The target is a zinc finger CHC2-type domain-containing protein from Pseudomonadota, possibly a single domain of it. Its site is a mostly helical surface that mixes hydrophobic and polar side chains.

Target sequence: MARLKESVIEQIKRDVSLLRLVESQGHKPKAHGKDKVIPCPFHQDNTASLVISPNNLFNCFGCGEAGSVIDWVMNE

Starting minibinder, 87 residues: MKYRVIIIVPIYNENGKLEVDDKADEYIGKIVEAKSLKDFTRKVLSLAGYSASEKNMILSPDGSLVALGRRKDGTKAFSYMEAEEVN

The site includes target K5, V8, I9, Q11, I12, D15, L21, I70, V73, M74 and N75 in helices, and M1, A2, R3, V16 and E76 in loops. All structures and outcomes here are computed predictions, not measurements. Every edit is made in the binder, and each variant is compared with the reference, the best design so far.

## Positions 7 and 13

Suppose the edits are I to V at position 7 and N to R at position 13. What happens to binding?

Predicted binding increases, and this variant becomes the reference. On strand 1, neither residue at position 7 holds a steady contact, while R13 rests against target M74, which N13 only grazed. Binder L18 also gains target I9, and binder K76 gains target M74. Arginine's reach is a plausible cause, though the edits are not tested separately.

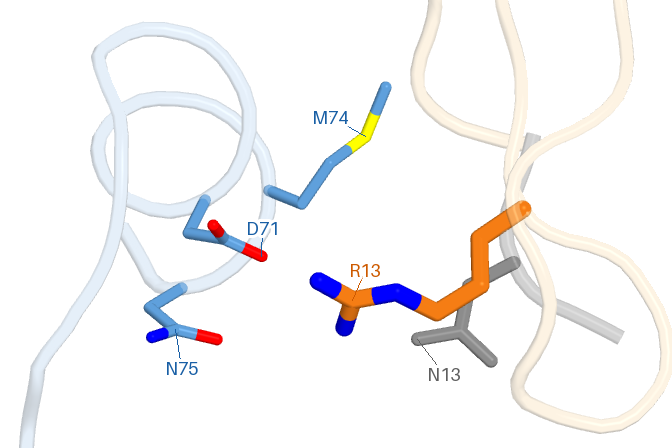
N to R at position 13 beside target D71, M74 and N75, with the old side chain gray, the new one orange and the target's residues blue. Only one of the repeated predictions is pictured each time, with dashes for its possible hydrogen bonds; the text follows the consensus of the predictions, so the two can differ.

## Position 11

Does I to H at position 11 strengthen, weaken or preserve binding?

It weakens it greatly, by this estimate. I11, on strand 1, lies against target I70, and with histidine the binder cannot be placed reliably. A polar ring probably suits this hydrophobic patch poorly.

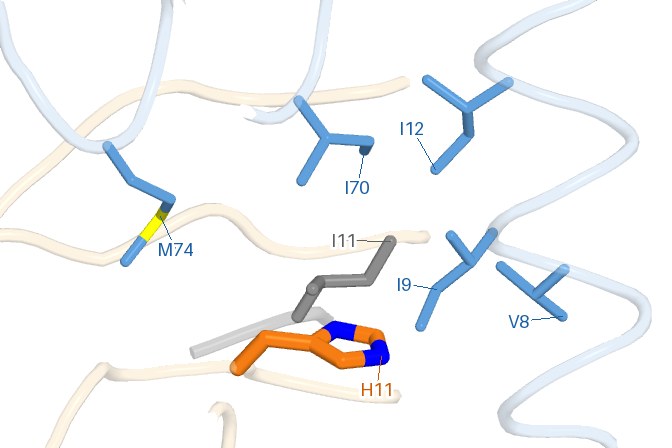
I to H at position 11, near target I9, I12, I70 and M74.

## Position 76

What affinity change is expected from K to N at position 76?

A decrease is expected, so lysine stays. From strand 6, K76 leans on target M74 and hydrogen-bonds to the backbone of target E76. Asparagine, apparently too short, only brushes them. Binder V9 and I11 also lose their packing against target I12 and I70.

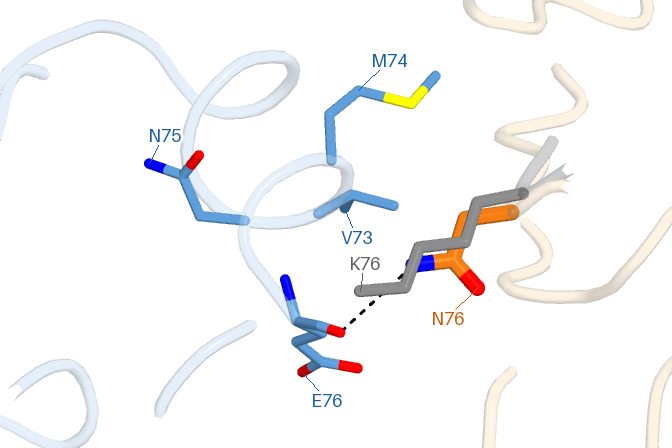
K to N at position 76, near target V73, M74 and E76.

## Position 12

With Y to F at position 12, does the variant bind less or more avidly than the reference?

About equally avidly in the prediction, and the reference stands. Either ring on strand 1 only skims target M74, suggesting that the hydroxyl adds little.

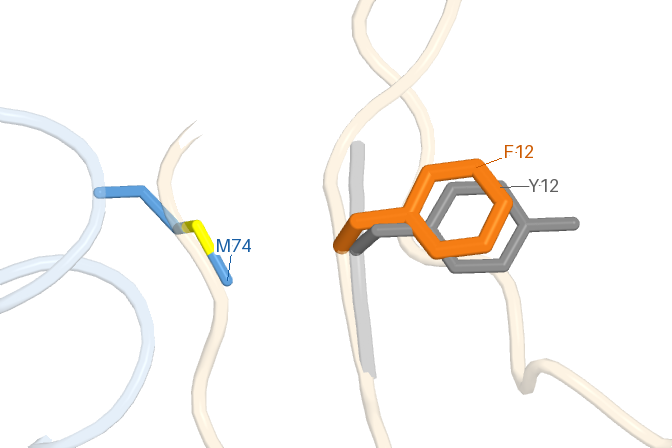
Y to F at position 12, beside target M74.

## Positions 18 and 76

Is it true that L to I at position 18, with K to T at position 76, would impair recognition?

True, predicted recognition is badly impaired, and neither edit is kept. L18, on strand 2, contacts target I9, I70 and M74, while binder K76 reaches target M74 and E76. The variant has no dependable binding position. Side chains that branch close to the backbone may fail to span these gaps, but the blame cannot be divided.

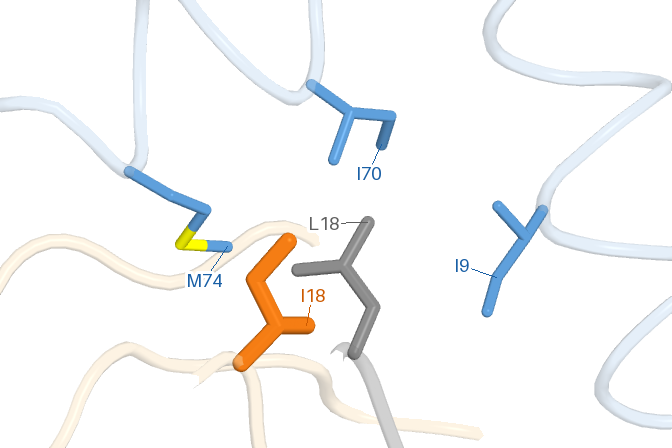
L to I at position 18, near target I9, I70 and M74.

## Positions 9 and 13

Is binding lower or higher after V to K at position 9 and R to L at position 13?

It is predicted to be far lower, so both edits are dropped. In the reference, V9 sits against target V8 and I12, and R13 against target M74. The variant yields no trustworthy complex. A charge among hydrophobic residues could be costly, as could losing the arginine.

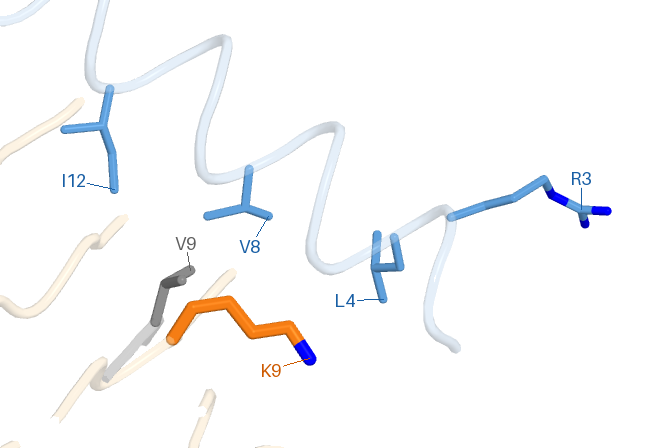
V to K at position 9, near target R3, V8 and I12.

## Positions 7 and 78

What happens to binding if V to D at position 7 comes with F to V at position 78?

Predicted binding increases, and both edits enter the reference. On strand 6, F78 touched target I12, V69, I70 and V73, whereas the smaller V78 meets I12, V73 and M74. Binder D7 comes just within reach of the positive target residues R3 and K5, where valine had no steady contact.

The binder shifts, and its R13 gains a hydrogen bond to target N75. Its V9 trades target I12 for K5, its I11 trades target I70 for I9, and its L18 lets go of target I9. The new seating may explain the gain, which neither edit can claim alone.

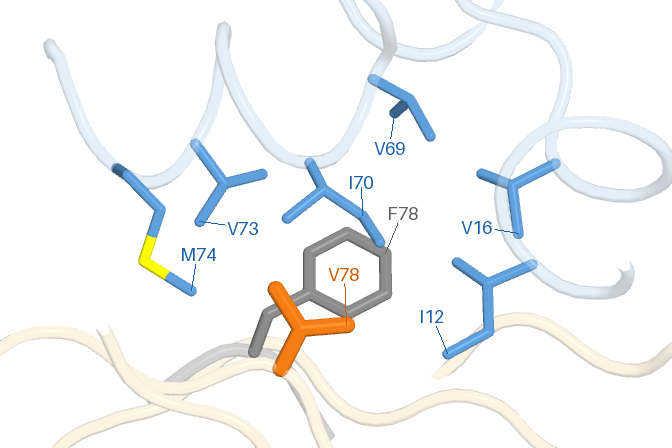
F to V at position 78, among target I12, V69, I70, V73 and M74.

## Position 82

What is the best estimate for E to D at position 82: stronger, weaker or unchanged binding?

Stronger, by this estimate, and D82 is carried forward. The shorter side chain on strand 6 gives up a salt bridge to target R3 and finds no steady partner. Elsewhere, binder D62 and S64 gain hydrogen bonds to target Q11. The local contacts do not explain the improvement.

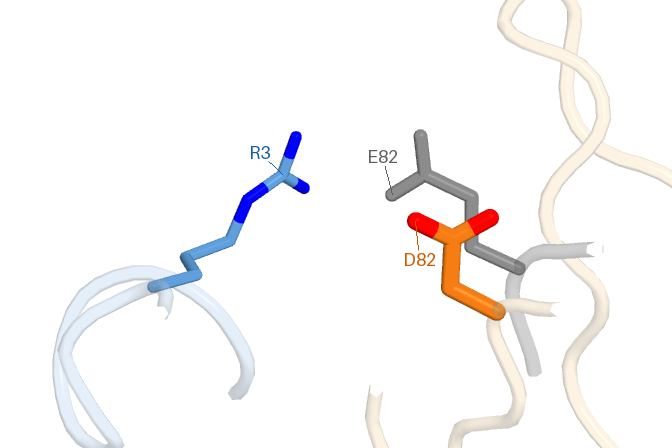
E to D at position 82, with target R3.

## Positions 13 and 20

How is affinity expected to change with R to N at position 13 and V to W at position 20?

A large decrease is expected, and the reference holds. N13 still touches target M74 but lacks arginine's hydrogen bonds to that residue's backbone and to target N75. On strand 2, W20 adds target V8 to valine's contact with target K5. Binder D7 and V9 swap target K5 for R3, and binder I11 loses target I9. Both the missing bonds and the added bulk may contribute.

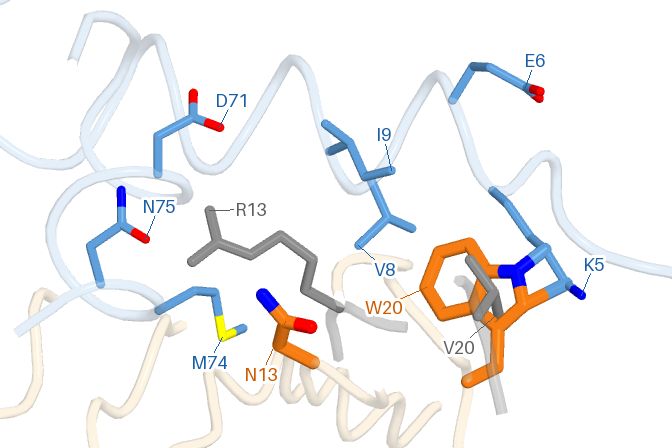
V to W at position 20 and R to N at position 13, with target K5, V8, M74 and N75.

## Positions 13 and 60

Does a variant with R to I at position 13 and S to E at position 60 bind less or more avidly?

Far less avidly, as modelled, so it is set aside. No reliable complex emerges. Isoleucine cannot supply R13's hydrogen bonds to target M74 and N75. S60, on strand 4, lies at the edge of contact with target Q11 and D15, so a glutamate there might be repelled by D15.

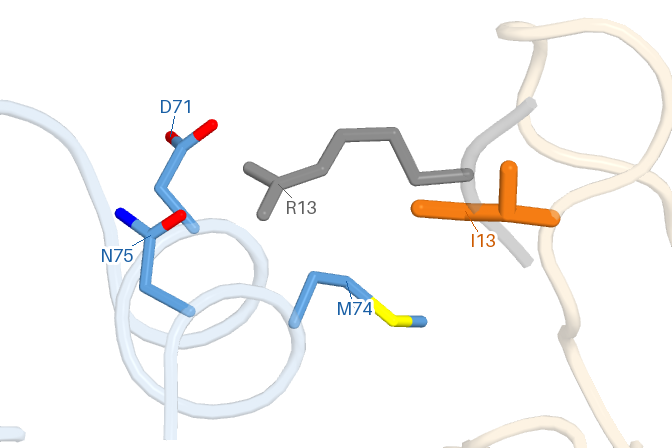
R to I at position 13, near target D71, M74 and N75.

## Positions 13 and 76

Would R to E at position 13, with K to L at position 76, impair recognition?

Yes, severely in the prediction, and both original residues stay. The variant settles into no convincing position. Binder R13 and K76 donate hydrogen bonds around target M74, N75 and E76, which neither replacement side chain can do. Losing those anchors is a likely cause.

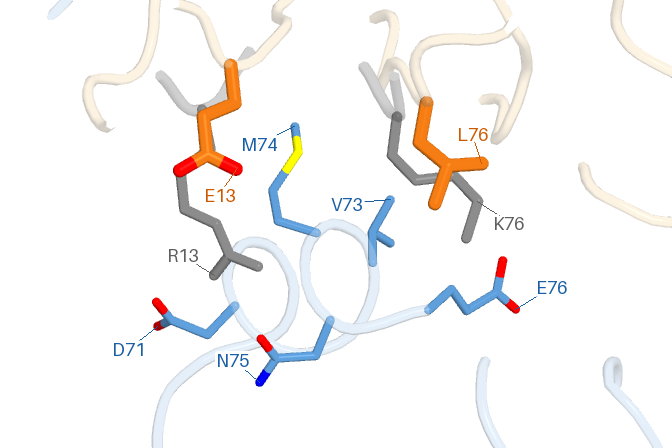
K to L at position 76 and R to E at position 13, with target D71, M74, N75 and E76.

## Position 66

After V to W at position 66, is binding lower or higher?

Computed binding is much lower, so valine remains. From strand 5, V66 fits against target I12 and V16. Tryptophan keeps both and adds target V8 and Q11, but binder D62 and S64 lose their hydrogen bonds to Q11, and binder D7 loses its salt bridge to target K5. The large ring seems to gain contact at the expense of polar pairings.

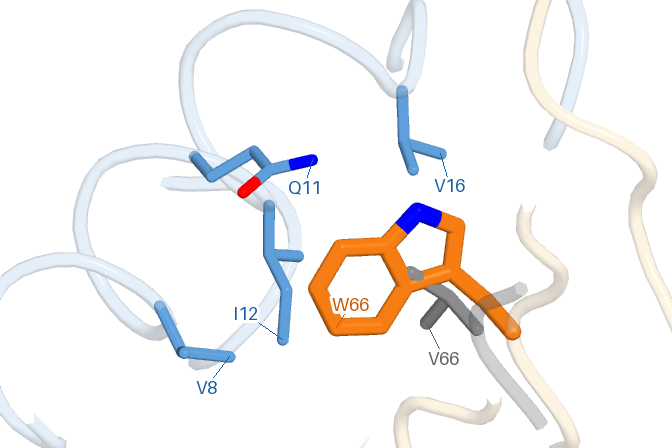
V to W at position 66, among target V8, Q11, I12 and V16.

## Position 60

Suppose the edit is S to L at position 60. What happens to binding?

Predicted binding increases, making this the reference. Serine hardly reached target Q11 and D15, while leucine lies against both, although binder S64 loses its hydrogen bond to Q11. Even polar side chains have carbon stems, and leucine probably benefits from covering them.

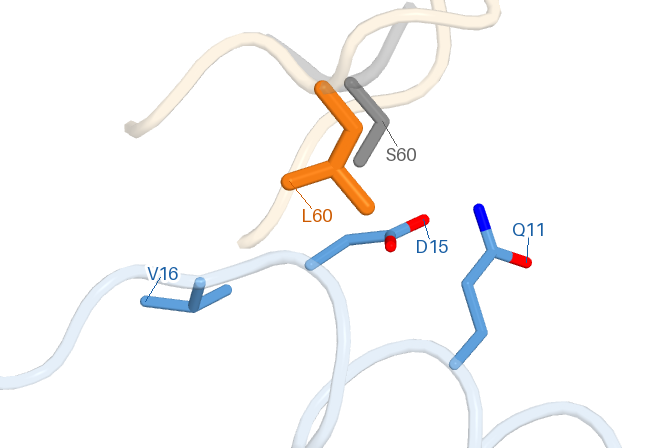
S to L at position 60, beside target Q11, D15 and V16.

## Position 7

Is D to E at position 7 likely to strengthen, weaken or preserve binding?

It roughly preserves it, by this estimate, and D7 is retained. Aspartate touches target A2, hydrogen-bonds to the backbone of target R3 and forms a salt bridge with target K5. Glutamate only grazes target K5 and V8. The contacts do not explain why this costs so little.

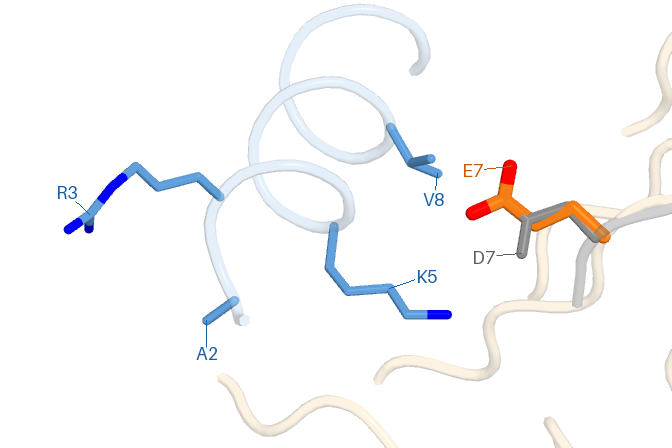
D to E at position 7, near target A2, R3, K5 and V8.

## Positions 58 and 62

What is the expected affinity change for I to M at position 58 with D to P at position 62?

A decrease is predicted, and neither edit is adopted. On strand 4, M58 makes fuller contact with target V16 than isoleucine did, but proline in the loop removes D62's hydrogen bond to target Q11. Binder L60 trades target Q11 for V16, and binder L18 loses target M74. These losses appear to outweigh the new packing.

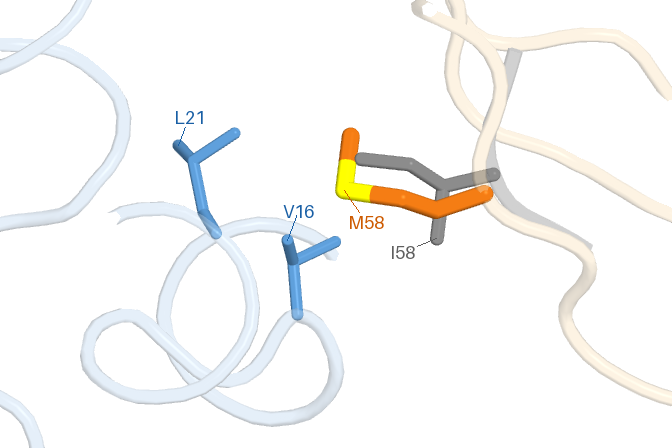
I to M at position 58, near target V16 and L21.

## Positions 7 and 66

With D to E at position 7 and V to M at position 66, is the target bound less or more avidly?

Much less avidly, as computed, leaving the reference unchanged. The binder shifts, with M66 meeting target I70 and V73 instead of I12 and V16. E7 replaces aspartate's contacts with a salt bridge to target R3, and binder R13 leaves target M74 for D71. Since E7 alone changes the outcome little, methionine is the likelier cause.

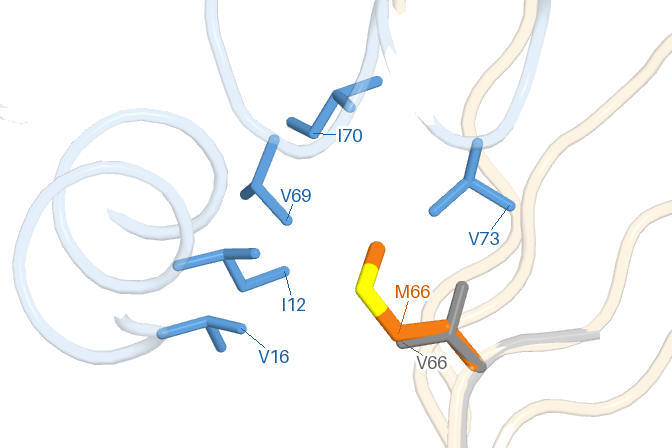
V to M at position 66, with the old binder laid onto the new pose, near target I12, V16, I70 and V73.

## Positions 28 and 75

Is it true that I to R at position 28, with T to I at position 75, would impair recognition?

No, predicted recognition stays about steady, and the reference is kept. In a loop, R28 rests on target A2, which isoleucine only brushed, but brings a like charge near target K5. Position 75, on strand 6, has no steady contact either way. Binder S64 regains target Q11, while binder D7 loses its salt bridge to target K5. Target M74 loses its backbone bond from binder R13 and its packing with binder L18. The gains and losses may cancel.

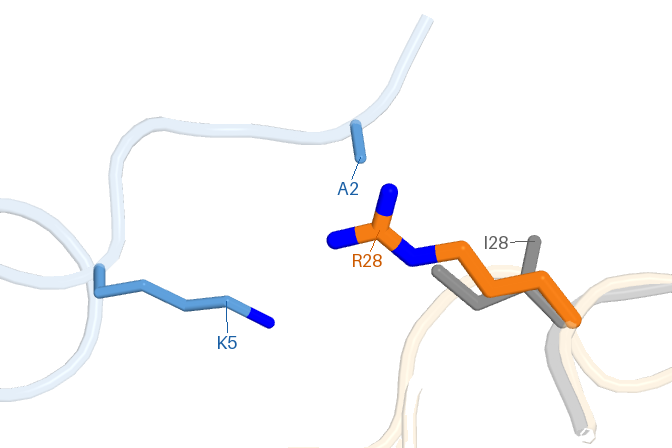
I to R at position 28, near target A2 and K5.

## What the target favors

The best design overall is the variant that adds S to L at position 60, and it is predicted to bind far better than the start. It differs from the start by carrying D7, R13, L60, V78 and D82.

Final sequence: MKYRVIDIVPIYRENGKLEVDDKADEYIGKIVEAKSLKDFTRKVLSLAGYSASEKNMILLPDGSLVALGRRKDGTKAVSYMDAEEVN

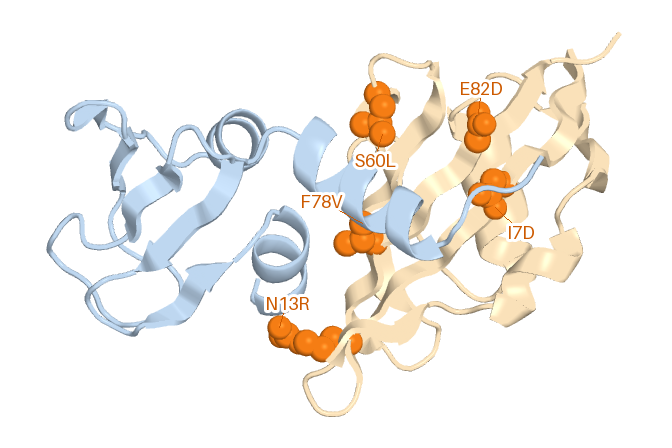
The whole final complex, with the target pale blue, the binder pale orange and the side chains that differ from the start as orange spheres.

The predictions favor a binder face of modest hydrophobic side chains: V9, I11, L18, V66, L68 and V78, covering target V8, I9, I12, V16, I70, V73 and M74. At one edge, they favor long hydrogen-bond donors, binder R13 and K76, reaching target M74 to E76. Near target Q11 and D15, they favor leucine at binder position 60 and a hydrogen-bonding residue at 62. Binder D7 and D25 pair with target K5, although position 7 also tolerates glutamate, and position 82 prefers aspartate to glutamate for unclear reasons.

The predictions argue against histidine at binder position 11, a large side chain at 66 and a short one at 76. Less certainly, because the edits come in pairs, they also disfavor a charge at 9 or 60, bulk at 20, proline at 62 and replacing R13.